The target is a gammaproteobacterial protein annotated as mitochondrial palmitoyl-protein thioesterase ABHD10, possibly a single domain of it. The site is a patch of loops and adjoining helices, and the binder is a nanobody. All structures and binding outcomes here come from computation, not measurement.

Target sequence: MINPTVVFSHGQESGPWGTKINAMSKEAQSLGFEVESIDYQGISDPTERVQKLEKFCSKLEKPPVLIGSSMGGYVATAAAMNVNAIGLFVLAPAYFMPGYEDLMPAPPKIPIVIVHGWRDDVVPVSNSIRFASDCYAELHIVDGDHRLTSNIKEINFFLKNFLTRIVG

Starting nanobody: QVQLQESGGGLVQPGGSLRLSCAASGTLSGIFYLGWYRQAPGKERELVASISSRGRIHYAESVEGRFTISRDNVKNTLYLQMNSLKPEDTAMYYCRDMFGSSWGQGTQVTVSS

Here is the predicted structure of the unmutated complex.
């Protein structure tokens, strides 16, 4: 049995193979998943990033698992239903940004895990609490900032549990 | 990474005007969401105004009608025109990529008689 592809979406100021994505990709690969990380560098418009993710996923033979950080978390969430994602795992997702709350998609009806830092001064943790309460997503709030780079062990623990349940 | 530098703050009397500038080290059009934030002593930073690269603008309710945000992609500069200033507008003002990882030094605006 072939596991679905895990597709990563990075944030605005990062690239496809930063510290967090490298660590998460190794965890997913250790569980037998194929991994892809889309390079969004040069695309500042979140709507264009959503379109790029959707186009990439349209070429996959099986429905993907989507993972994203910050803006990439928003992008993964917005694409999830259109690409028939079977799971969504997001880090400090850029939900409900002031002045742009109308860009939020309806919550996808799939398994969702959110990891957010208490000390996030870019995206308030309350935005993830709001989203999770609306759709009963699994939410983990850790002692971390927006980047969560000091929380990689916790992230991979949550990711392993999540991916194991997806293929179960 | 584009660096942003704030300027134009100062001391003004109530009812006065100031124009804040935010100079970018690179192309401003590469940043989709730009914002002006402010932080008064003992308070959390709050979004004052934002503008997207496609020109969509948002203002905090407390400043709507008095402040005007604009961007000049040729000069790589973001502006905040502040009119009808009130003492409660006293704060350190910051321009920022809304998803940026750090804050600049800011520019102080003080409104007092």
């Amino acid at each position: 049995m072939i596991n679905p592809t895990v597709v990563f979406s990075h944030g605005q100021e990062s690239g496809p193979w930063g510290t967090k994505i490298n660590a998460m990709s190794k965890e997913a690969q250790s569980l037998g998943f194929e991994v892809e990380s889309i390079d969004y560098q040069g695309i500042s418009d979140p709507t264009e990033r959503v379109q790029k993710l959707e186009k990439f996923c349209s070429k996959l033979e099986k429905p993907p698992v989507l993972i994203g950080s910050s803006m990439g978390g928003y992008v993964a969430t917005a694409a999830a239903m259109n690409v028939n994602a079977i799971g969504l795992f997001v880090l400090a997702p850029a939900y409900f940004m002031p002045g742009y709350e109308d860009l939020m998609p309806a919550p996808p009806k799939i398994p969702i895990v959110i990891v957010h830092g208490w000390r996030d001064d870019v995206v308030p943790v309350s935005n993830s609490i709001r989203f999770a309460s609306d759709c009963y997503a699994e939410l983990h709030i850790v002692d971390g900032d927006h980047r969560l780079t000091s929380n990689i062990k916790e992230i991979n623990f949550f990711l392993k549990n999540f991916l194991t349940r997806i293929v179960g | 990474q584009v660096q942003l530098q704030e300027s134009g703050g100062g001391l003004v009397q109530p009812g006065g005007s100031l124009r804040l500038s935010c100079a970018a080290s690179g192309t401003l059009s590469g940043i989709f969401y730009l914002g002006w934030y402010r932080q008064a002593p003992g308070k959390e930073r709050e979004l004052v105004a934002s503008i997207s690269s496609r020109g969509r603008i948002h203002y905090a309710e407390s400043v709507e009608g008095r402040f005007t945000i604009s961007r000049d992609n040729v000069k790589n500069t973001l502006y905040l025109q502040m009119n009808s200033l009130k003492p409660e507008d006293t704060a350190m003002y910051y321009c920022r990529d809304m998803f940026g990882s750090s804050w600049g030094q800011g520019t102080q605006v003080t409104v007092s008689s």

Residues are numbered sequentially along each chain, not by an antibody scheme. On the target, the site includes loop residues Q12, E13, S44, D45, A94, M97 to Y100, D121 and V122, and helical residues P46, E48, M71, D102 and L103. All mutations are in the nanobody.

Round 1 makes S52F in CDR2, where serine only grazes target Y100. The mutation is predicted to destabilize the complex. The variant cannot be placed reliably, perhaps because a phenyl ring needs more room than this position offers.

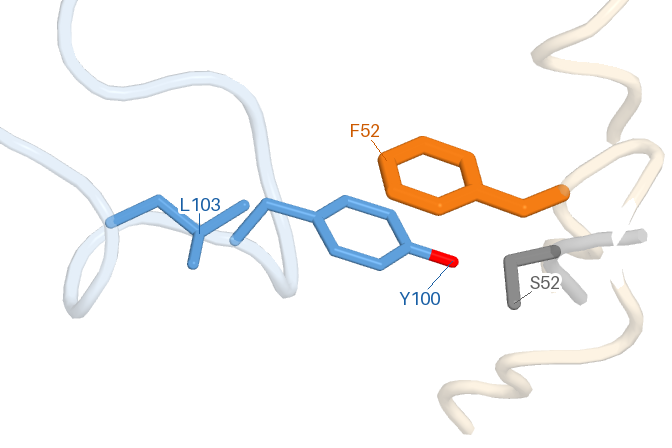
S52F near target Y100 and L103, with the old side chain gray, the new one orange and target residues blue. Here and below, any dashes link polar atoms that lie close in one sampled model; the description keeps to bonds found in a majority of the models.

Round 2 tests R56F+M98Y. In CDR2, R56 forms a salt bridge with target D102, hydrogen-bonds to the G99 backbone and, through its own backbone, to Y100, against which it also packs. M98 in CDR3 rests on the same tyrosine. Computed binding goes down, and no dependable pose emerges. Losing arginine's polar contacts is a plausible cause, though either mutation could contribute.

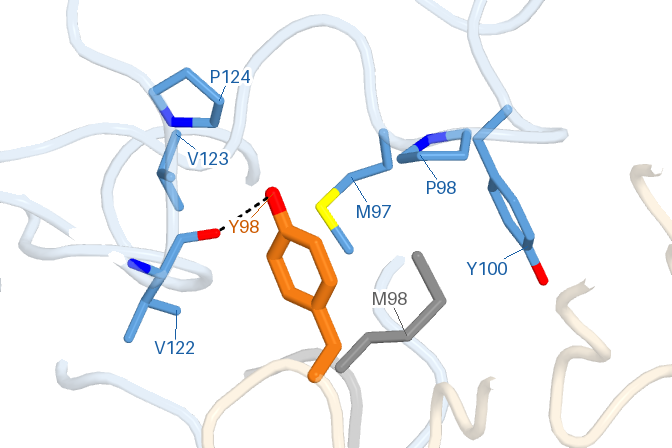
M98Y with target M97, P98, Y100 and V122.

Round 3 brings H58Y+F99K. H58 in CDR2 lies against target G99, while F99 in CDR3 nestles among target Q12, M71, A94 and M97. Computed binding is about level, and the starting design is retained. The nanobody docks differently, with Y58 on target P98 and G99 and K99 on L103, so the tie does not show that lysine suits the phenylalanine's largely nonpolar pocket.

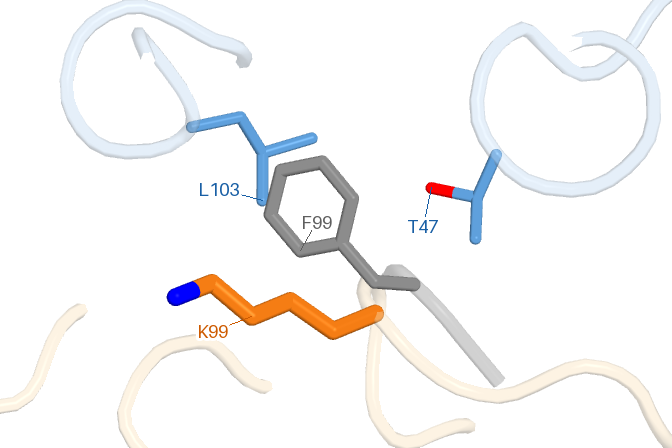
F99K near target T47 and L103, with the old binder laid onto the new pose.

In round 4, I31Y+G100I alters two marginal contacts: I31 in CDR1 brushes target Q12, and G100 in CDR3 brushes target E13 and V122. The pair comes out behind in the prediction. Its placement is uncertain, and crowding by either larger side chain is only a guess.

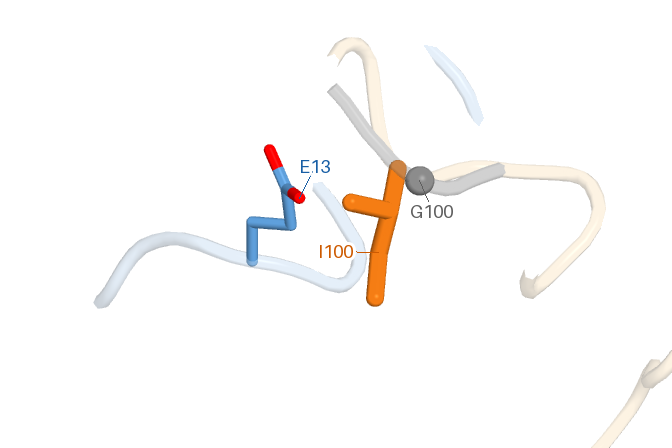
G100I beside target E13.

Round 5 introduces F99R+S101K in CDR3, replacing the pocket phenylalanine and a serine whose side chain and backbone hydrogen-bond to target E13. Computed binding drops sharply. No trustworthy pose remains. Putting charge into a mostly nonpolar pocket and removing the serine hydroxyl could both be costly, even with a glutamate nearby.

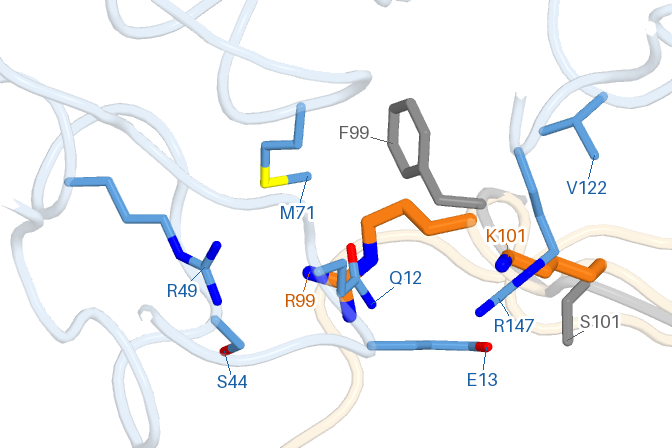
F99R+S101K laid onto the earlier design's pose, near target Q12, E13, M71 and V122.

Round 6 takes R56F alone, replacing the arginine that engages target G99, Y100 and D102. This is predicted to destabilize the complex, whose arrangement becomes unclear. A phenyl ring offers neither charge nor hydrogen bonding, and this mutation could by itself account for round 2.

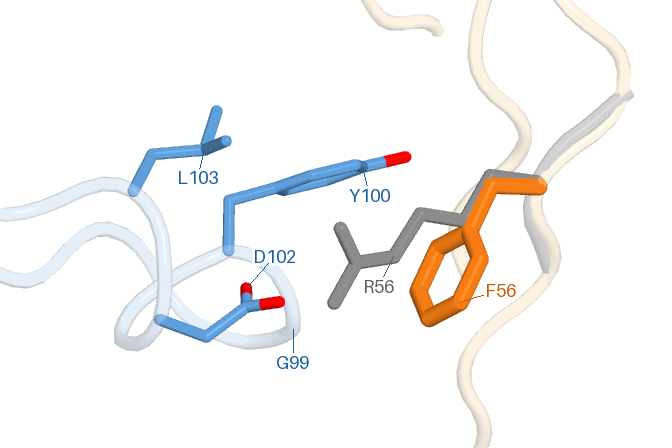
R56F laid onto the earlier design's pose, with target G99, Y100, D102 and L103.

Round 7 turns to CDR1 with F32L, where the ring lies across target S44, D45 and P46. The leucine variant falls behind in the prediction and lacks a well-defined pose. A flat ring may fit this stretch better than a branched side chain.

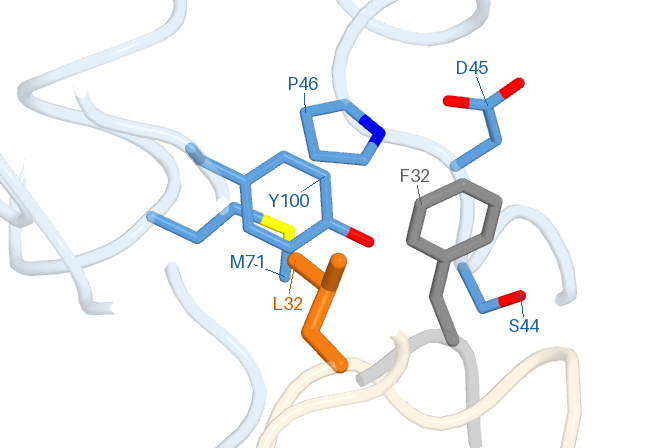
F32L with target S44, D45 and P46.

Round 8 combines F32H+R54K, changing that same ring and a CDR2 arginine that forms salt bridges with target D45 and E48. Computed binding goes up, making this the best design so far. H32 keeps the ring's contacts, while K54 bridges to E48 and packs on D45. Nanobody H58 gains target P98, and nanobody M98 leaves target Y100. A more polar ring may suit the serine and aspartate, but the two mutations cannot be credited separately.

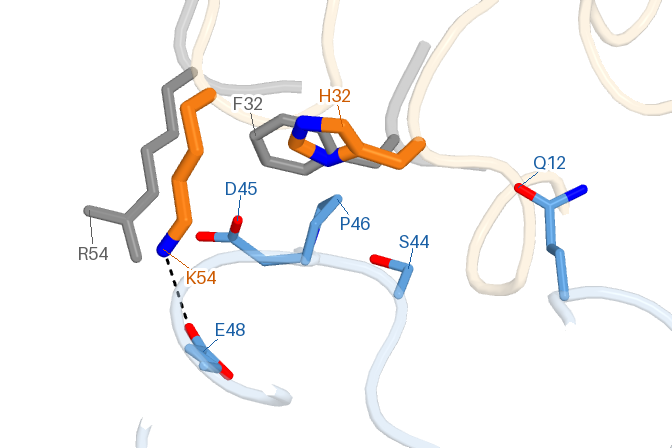
F32H+R54K with target S44, D45, P46 and E48.

Round 9 applies H32F+M98I to the new design. H32 covers target S44 to P46, and M98 now only skims target M97, P98 and V122. The pair is predicted to destabilize the complex. F32 covers the same residues and I98 is scarcely engaged, but nanobody R56 loses its backbone hydrogen bond to target Y100. The result is compatible with a preference for histidine, without isolating it.

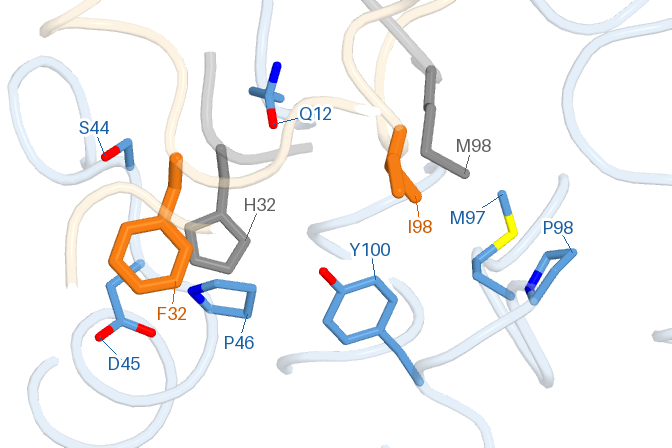
H32F+M98I with target S44, D45, P46, M97 and Y100.

In round 10, R56K revisits the arginine contacting target G99, Y100 and D102. Computed binding declines. Lysine still packs on Y100, but the salt bridge and hydrogen bonds disappear. Positive charge alone seems insufficient, and arginine's reach and branched hydrogen-bonding tip probably matter.

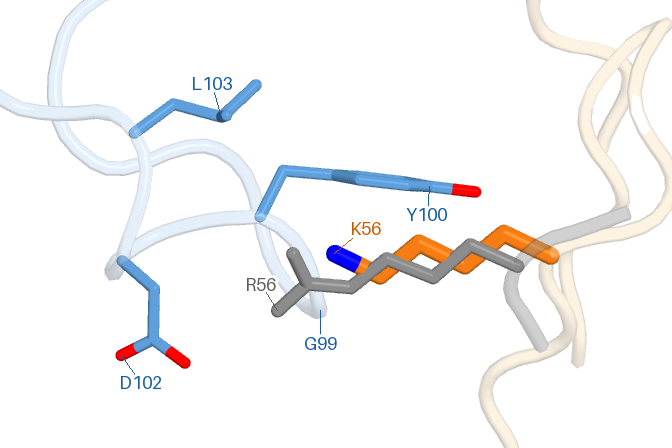
R56K with target G99, Y100 and D102.

Round 11 tests K54L+R56I, replacing the CDR2 residues paired with target E48 and D102. The variant comes out far behind in the prediction, with no credible docking. Neither aliphatic side chain can form a salt bridge, a likely liability opposite these carboxylates.

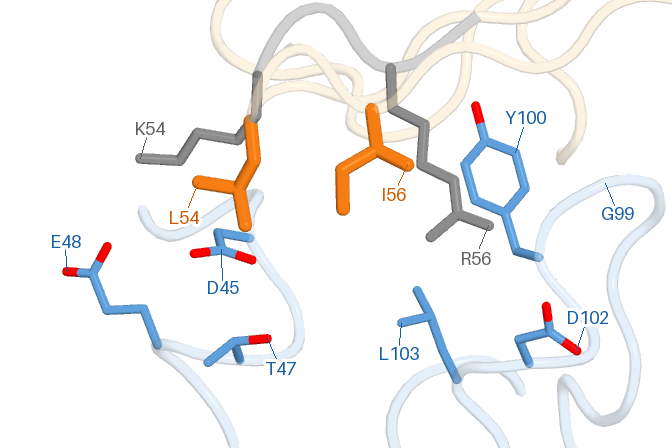
K54L+R56I with target D45, E48, Y100 and D102.

Round 12 makes S50G+F99W. S50 in CDR2 lightly touches target P98 and Y100, and F99 occupies its pocket. Computed binding goes down. G50 makes no persistent contact, while W99 keeps target M71, A94 and M97 but loses Q12. The larger ring may fit less well, or the serine may be missed.

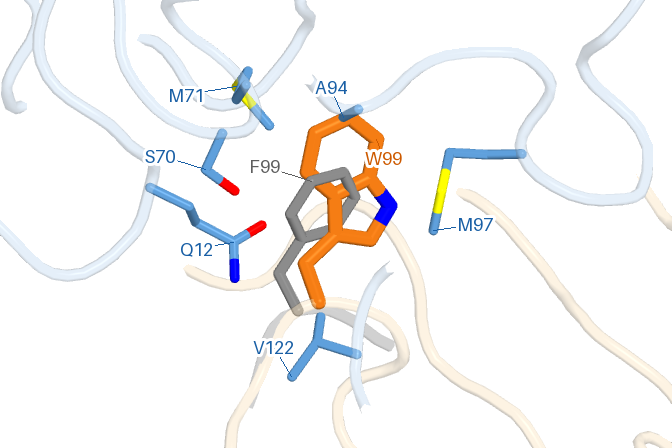
F99W with target Q12, M71, A94 and M97.

Round 13 tries Y33R+R56A. Y33 in CDR1 packs on target Y100, as does R56 alongside its bonds to G99 and D102. The mutations are predicted to destabilize the complex greatly, and the pose is unresolved. Alanine removes arginine's side-chain contacts, and a charge at position 33 may add to the cost.

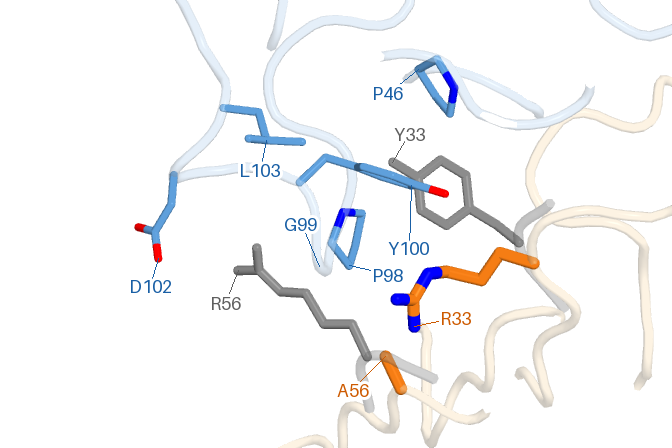
Y33R+R56A with target P46, G99, Y100 and D102.

Round 14 introduces I57T+G100S. I57 in CDR2 has no lasting target contact, and G100 sits at the fringe of target E13 and V122. The pair comes out ahead in the prediction and is carried forward. T57 just reaches target Y100, and S100 just reaches V122. Elsewhere, nanobody S29 and H32 gain backbone hydrogen bonds to target S44 and Q12, respectively, and Y33 gains target M97. Nanobody S52 and H58 lose packing on target Y100 and P98, respectively. The mutated residues' own contacts explain little, so the benefit may come from repositioned loops.

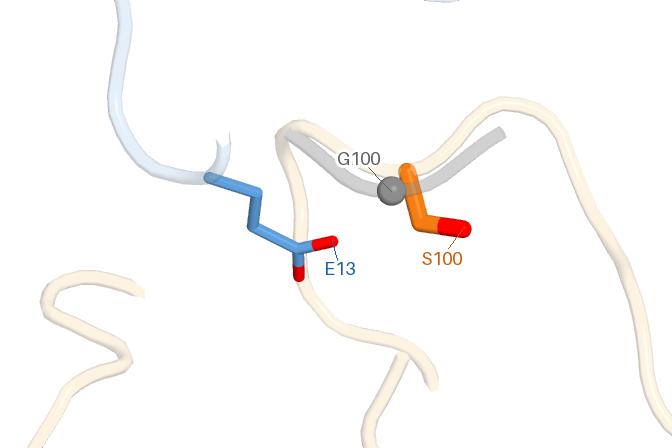
G100S beside target E13.

Round 15 makes Y33L, where tyrosine now packs on target M97 and Y100. The mutation is predicted to stabilize the complex, giving a new best design so far. Leucine keeps both contacts. Nanobody H32 trades target S44 and D45 for M71, and S52 regains target Y100. A compact hydrophobic side chain may let its neighbors settle closer.

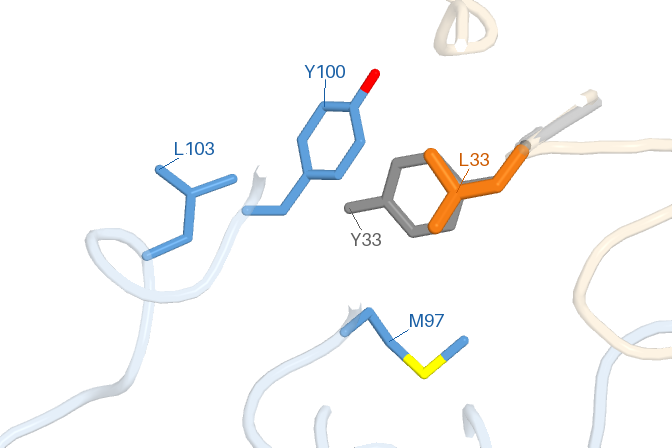
Y33L with target M97, Y100 and L103.

Round 16 tests L33W+S100W, replacing the leucine on target M97 and Y100 and the serine at the edge of V122. Computed binding falls steeply. W33 adds target P46, and W100 packs on and hydrogen-bonds to target E13. Nanobody F99 gains target V122 and H32 regains S44, but H32 loses M71 and R96 loses its hydrogen bond to the target D121 backbone. The bulky rings may displace useful interactions despite making new ones.

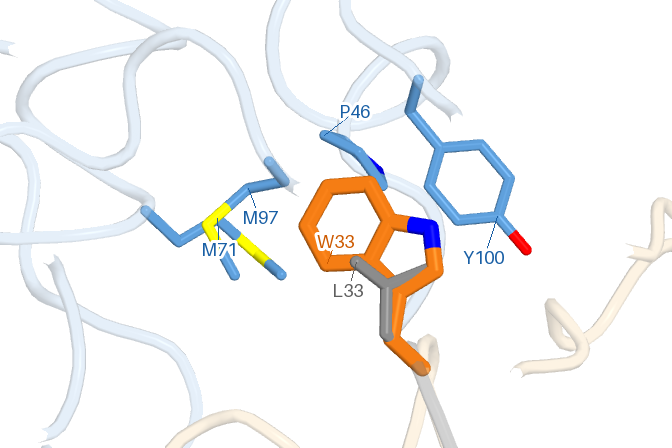
L33W+S100W, showing L33W with target P46, M71, M97 and Y100.

The best design overall comes from round 15 and carries F32H+Y33L+R54K+I57T+G100S. It comes out far ahead of the start in the prediction, with a confidently modelled interface.

Final nanobody: QVQLQESGGGLVQPGGSLRLSCAASGTLSGIHLLGWYRQAPGKERELVASISSKGRTHYAESVEGRFTISRDNVKNTLYLQMNSLKPEDTAMYYCRDMFSSSWGQGTQVTVSS

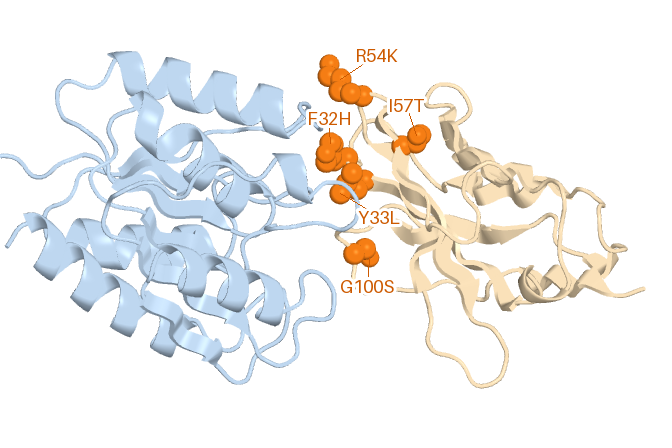
The final complex, with the target pale blue, the binder pale orange and side chains that differ from the start as orange spheres.

Against this target, the predictions favor a binder that surrounds target Y100 and pairs with nearby carboxylates. Arginine at nanobody position 56 is the clearest preference, linking target G99, Y100 and D102, and even lysine falls short. The favored design also has lysine at 54 opposite target E48, and small serines at 50 and 52 beside target Y100. In CDR1, the predictions favor a ring at 32 against target P46, possibly histidine in particular, and leucine at 33 on target M97 and Y100. In CDR3, phenylalanine at 99 fills the pocket of target Q12, M71, A94 and M97, and no variant replacing it improves computed binding. The small polar residues at 57 and 100 are supported only as a pair. The predictions argue against stripping the positive charges from CDR2, against a ring at 52 and, less certainly because those mutations came in pairs, against tryptophan at 33 or 99 and bulky residues at 100.